A tyrosine on a helix of the target, a DUF433 domain-containing protein, stands out in a largely nonpolar site with charged edges. An 89-residue minibinder lies across this site with its first two helices.

Target sequence: MKQRELLNRISINPNICFGKPCIRGHRIWVSLILDFLASGTSIPELLEEYPQLQPEDIYACIAYGAAMSSDRYFN

Starting binder: SKEMQEALAQFVKMLMRIVKAILKDIREALQKDGSAKVKKEQKEIHEFMEEIFNTFKETALKHAPEDKEAKQLIKEIEQLIKQIKELLQ

Predicted structure:
């Protein structure tokens, strides 16, 4: 799967999720998913908790975190 | 600023721990099931994880060159990537 295609799964909309990055269509913050992963929650466990999500939604959160960590923004 | 660089280094280490955990899951899946279907699925995820890792490895080394945890994470991730490539062959 391509990063560009994954990033299409992330929305930033001032009327949704208080304008924070969210998984498109689900009102779930990217930061919430990253916090779960960082705390040791596995992807299968996350999908059990959020059965509406696909694995690609979780990988999209990771792709977004990586993009945010890069120096290319307004460079 | 120093505070911003420290926060970035901590965030990158968080992402490395996530990448490491996912790579461990890929390795386990391939060790349990070497079928062409599983290999295709895991190869896609593995290539994405490698891209993600390469994106922030330089950032981690630049901003936390003396961070022992970051150096250890890099070594472990590189070993996992190598092992997964062998399993995908």
């Amino acid at each position: 799967m391509k990063q560009r295609e994954l990033l299409n799964r992330i929305s930033i909309n001032p009327n949704i999720c208080f304008g924070k990055p969210c998984i498109r269509g689900h009102r779930i913050w990217v930061s919430l998913i990253l916090d779960f992963l960082a705390s040791g929650t596995s992807i299968p466990e996350l999908l059990e908790e959020y059965p509406q999500l696909q694995p690609e939604d979780i990988y999209a959160c990771i792709a977004y975190g990586a993009a945010m960590s890069s120096d290319r923004y307004f460079n | 600023s120093k505070e911003m660089q420290e926060a970035l280094a901590q965030f990158v280490k968080m992402l490395m721990r996530i990448v490491k955990a996912i790579l461990k899951d890929i390795r386990e899946a391939l060790q349990k099931d070497g079928s062409a279907k599983v290999k295709k699925e895991q190869k896609e995820i593995h290539e994405f994880m490698e891209e993600i890792f390469n994106t922030f490895k330089e950032t981690a080394l630049k901003h936390a060159p003396e961070d022992k945890e970051a150096k250890q994470l890099i070594k472990e991730i590189e070993q996992l990537i190598k092992q997964i490539k062998e399993l995908l062959q």

All structures and binding changes here come from computational prediction, not measurement. Each design mutates the parent sequence, meaning the best binder so far.

Problem: Would V12Y be a step backward for this binder?

Solution: Yes, predicted binding worsens. V12 in helix 1 only grazes target S69. Tyrosine packs there and hydrogen-bonds to the backbone, but binder L8 loses its own contact with S69, apparently a poor trade.

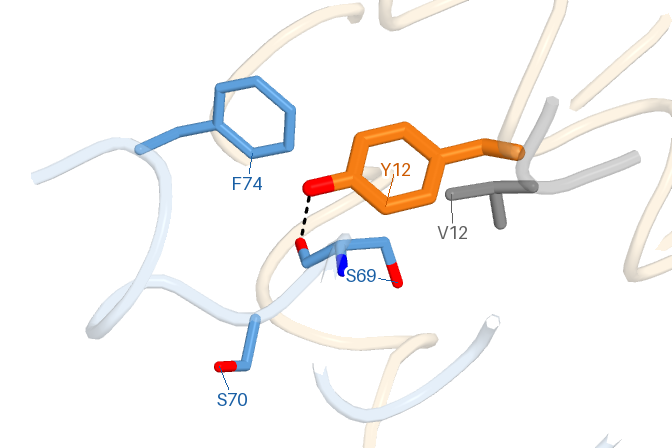
V12Y near target S69, S70 and F74, with the old side chain gray, the new one orange and target residues blue. In every panel, a dashed line is a polar contact in that particular model; the description keeps to bonds found in a majority of the models.

Problem: The claim is that I52W binds better than the parent sequence. Agree or disagree?

Solution: Disagree; it is predicted to bind worse. I52 in helix 2 rests on target I62 and A66. Tryptophan adds target L6, Y59 and A63 and a hydrogen bond to Q3, but binder F48 loses target Y59, which suggests crowding.

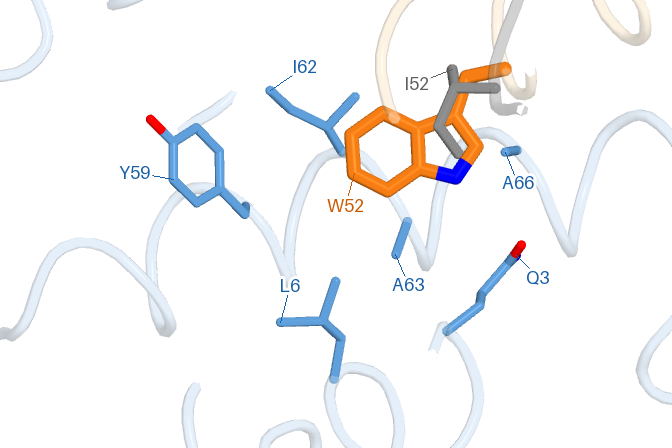
I52W among target Q3, L6, Y59, I62, A63 and A66.

Problem: Report the expected outcome of L8V/I18T relative to the parent sequence.

Solution: Binding is likely much impaired. In the parent, L8 touches target S69, and I18 sits among target L34, L37, A38 and I62. The variant cannot be placed reliably. Polar threonine may suit that greasy patch poorly, but neither mutation is tested alone.

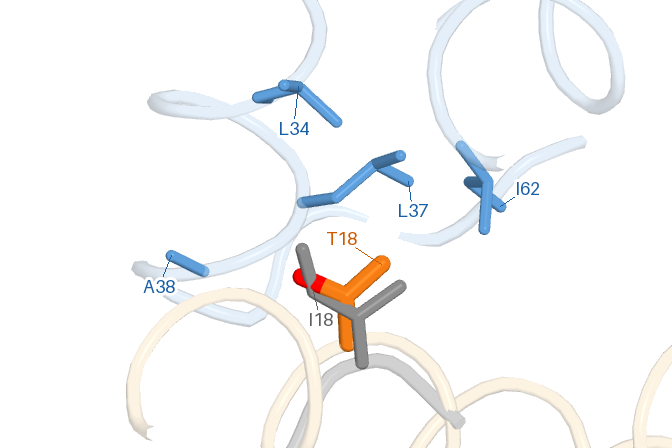
I18T with target L34, L37, A38 and I62.

Problem: Is L8R a stronger binder than the parent sequence, or a weaker one?

Solution: A stronger one, as modelled. Leucine simply leans on target S69, whereas arginine hydrogen-bonds to its backbone, forms a salt bridge with D71 and lies against F74. A long, positive side chain seems to suit this acidic edge. L8R is carried forward.

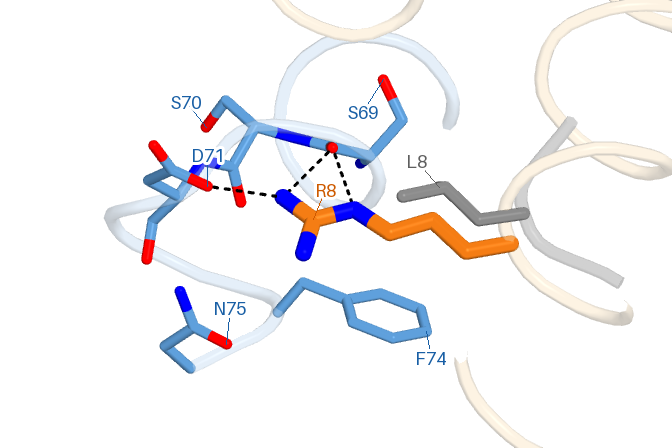
L8R beside target S69, D71 and F74.

Problem: Would I52Y set this binder back?

Solution: Yes, predicted binding worsens sharply. I52 now contacts target Q3, A63 and A66, and with tyrosine no dependable arrangement emerges. Together with I52W, this suggests too little room for an aromatic ring.

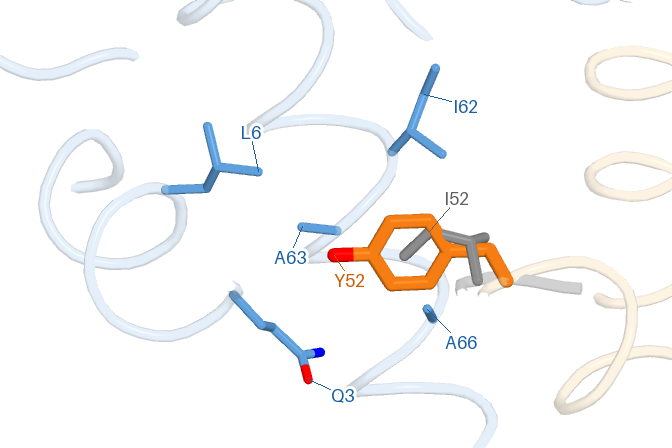
I52Y with target Q3, A63 and A66.

Problem: Agree or disagree that I18F improves on the parent sequence?

Solution: Disagree; computed binding is far worse. Isoleucine nestles against target L34, L37, A38 and I62, while the variant's position is uncertain. Phenylalanine is also nonpolar, so shape probably matters here as well.

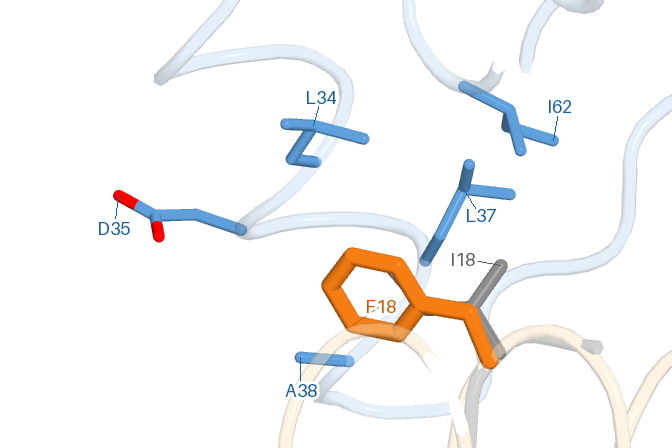
I18F among target L34, L37, A38 and I62.

Problem: What outcome is expected for R8I/F11T?

Solution: Binding is likely to fall far below the parent's. I8 keeps target F74 but cannot make arginine's bonds to S69 and D71. Binder F11 covers target L34, G65 and S69, whereas threonine finds no lasting partner. Either loss could contribute.

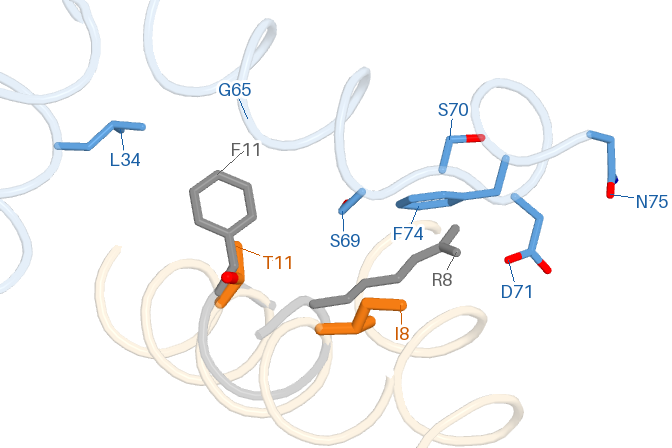
R8I/F11T with target L34, G65, S69, D71 and F74.

Problem: Which better describes D25Y, stronger or weaker than the parent sequence?

Solution: Much weaker, by prediction. D25 in helix 1 brushes target S42, and tyrosine settles against target P44. These contacts do not explain the drop.

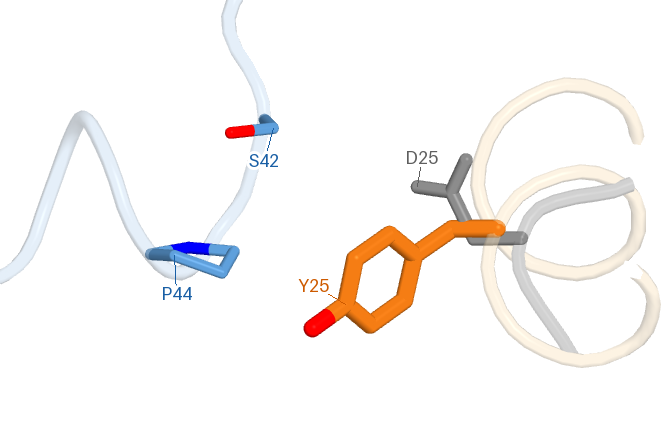
D25Y near target S42 and P44.

Problem: Would F56L be a step backward?

Solution: No, a predicted step forward. Both side chains meet target A66 from helix 2, but other contacts shift. Binder R8 gains packing with target S69, and binder E47 with target K2. Less favorably, binder F11 loses target S69, binder F48 loses target M1 and A63, and binder E44 nears the like-charged target E56. The smaller leucine may let the helices settle differently. F56L is kept.

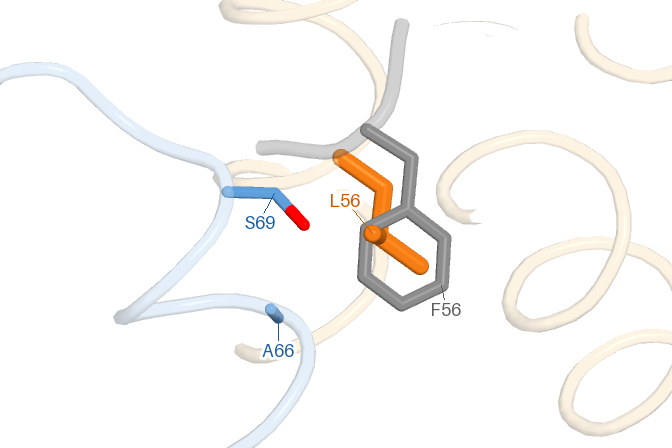
F56L beside target A66 and S69.

Problem: The claim is that K62N outperforms the parent sequence. Agree or disagree?

Solution: Disagree; modelled binding is about equal. Asparagine gives up the salt bridge from helix 2 to target D71, perhaps cheaply because binder R8 also pairs with it. K62 stays.

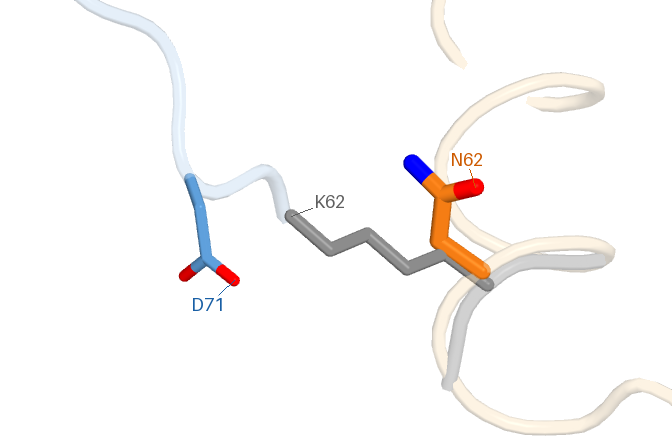
K62N with target D71.

Problem: Report the expected outcome of E47Q.

Solution: Likely comparable to the parent sequence, which is retained. Glutamine in helix 2 still lies against target K2 but loses the salt bridge, so that charge pairing appears dispensable.

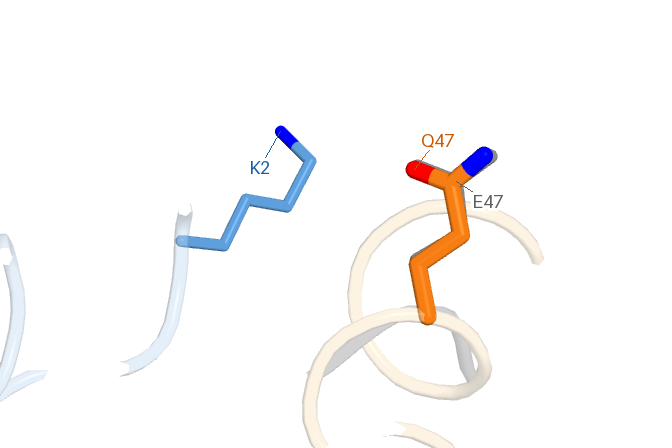
E47Q with target K2.

Problem: Does I45P/F48I make a stronger binder or a weaker one?

Solution: A stronger one, by prediction. Both helix 2 positions keep their target partners: Y59 for P45, and K2, L6 and Y59 for I48. Binder E51 and I52 gain contact with target Q3, suggesting a closer fit, though the credit cannot be divided. Both mutations join the parent sequence.

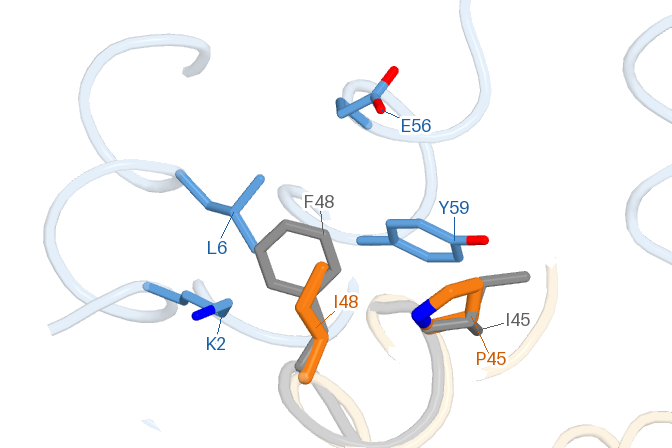
I45P/F48I near target K2, L6, E56 and Y59.

Problem: Would I22Y be a step backward?

Solution: No, the prediction is more like standing still. This helix 1 position keeps target I43 and adds packing and a hydrogen bond with Y59. Meanwhile binder P45, I48 and E51 lose packing with target Y59, L6 and Q3, respectively, possibly cancelling the gain. I22 stays.

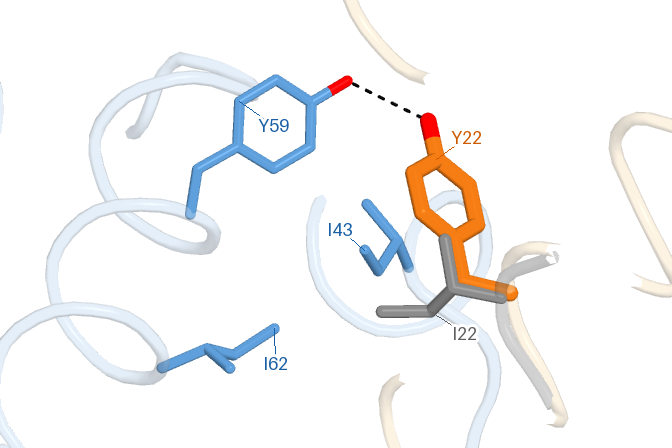
I22Y with target I43, Y59 and I62.

Problem: Agree or disagree that E44R binds better than the parent sequence?

Solution: Disagree; computed binding is about equal. E44 in helix 2 hardly reaches target K2. Arginine packs and forms a salt bridge with target E56, and binder M4 picks up target F74. Competition from water may limit the bridge's value. The parent is unchanged.

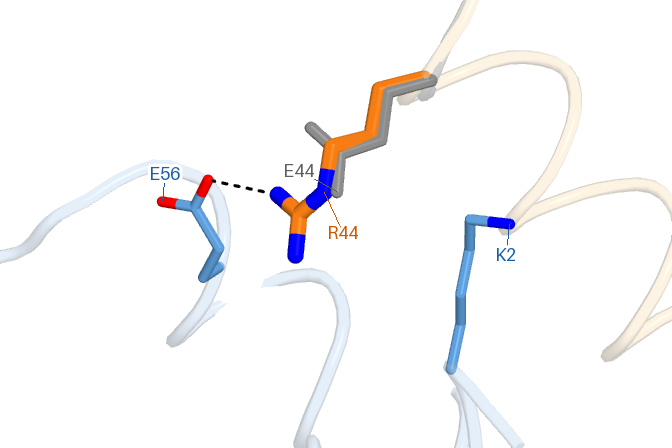
E44R near target K2 and E56.

Problem: What is the expected outcome of I18W/I52L?

Solution: Binding is likely severely impaired. L52 keeps isoleucine's target partners Q3, I62 and A63. W18 holds target L37 and hydrogen-bonds to its backbone, but leaves A38 and I62 for G40 through I43. Binder I22 gains a contact, while L15, P45 and E51 lose some packing. Tryptophan seems too large for the patch, although leucine may share the blame.

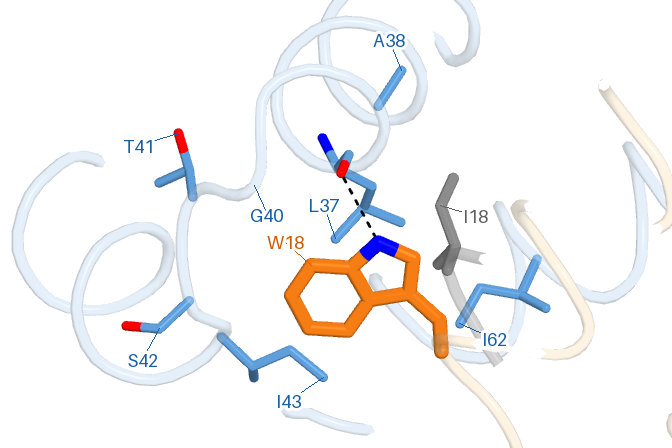
I18W with target L37, A38, G40 through I43, and I62.

Problem: Is I22W/E47Q stronger or weaker than the parent sequence?

Solution: Far weaker, as modelled. W22 keeps target I43 and reaches Y59 without tyrosine's hydrogen bond. Q47 loses the salt bridge and only skims target K2, and binder E51 loses packing with target Q3. Since E47Q alone changes little in an earlier parent, tryptophan or the combination is the likelier cause.

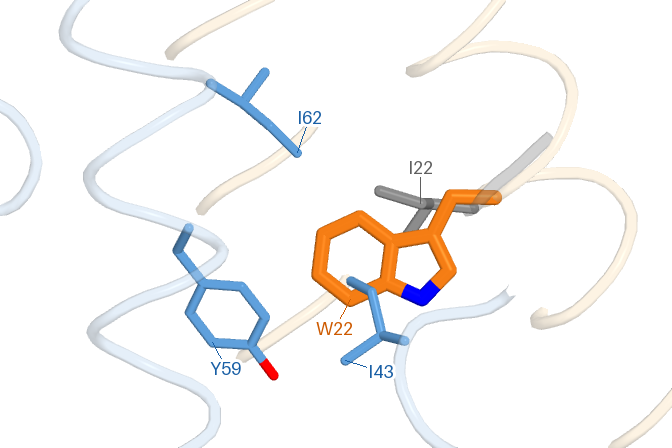
I22W with target I43, Y59 and I62.

The best design overall is L8R/I45P/F48I/F56L, which is predicted to bind far better than the start.

Its sequence: SKEMQEARAQFVKMLMRIVKAILKDIREALQKDGSAKVKKEQKEPHEIMEEIFNTLKETALKHAPEDKEAKQLIKEIEQLIKQIKELLQ

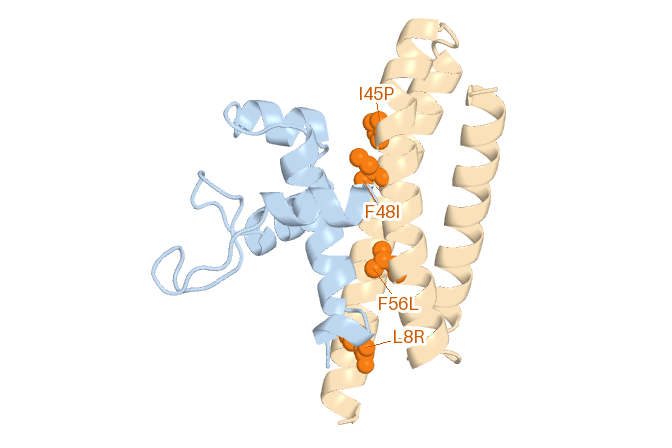
The final complex, with the target pale blue, the binder pale orange and side chains that differ from the start as orange spheres.

On binder helix 1, the predictions favor arginine at 8, bonding to target S69 and D71, followed by a nonpolar face of F11, M14, L15, I18 and I22. Isoleucine seems especially suited to position 18, against target L37, A38 and I62, since every design that replaces it fares far worse.

On helix 2, they favor compact nonpolar side chains: P45 and I48 together, beside M49, at target Y59; I52 at target I62 and A63; and L56 at target A66. Individual salt bridges from binder positions 44, 47 and 62 appear optional.

The predictions argue against aromatic rings at binder positions 12, 18, 25 and 52, and suggest caution with tryptophan at 22, where tyrosine is tolerated. On this target, fit appears to count for more than added bulk.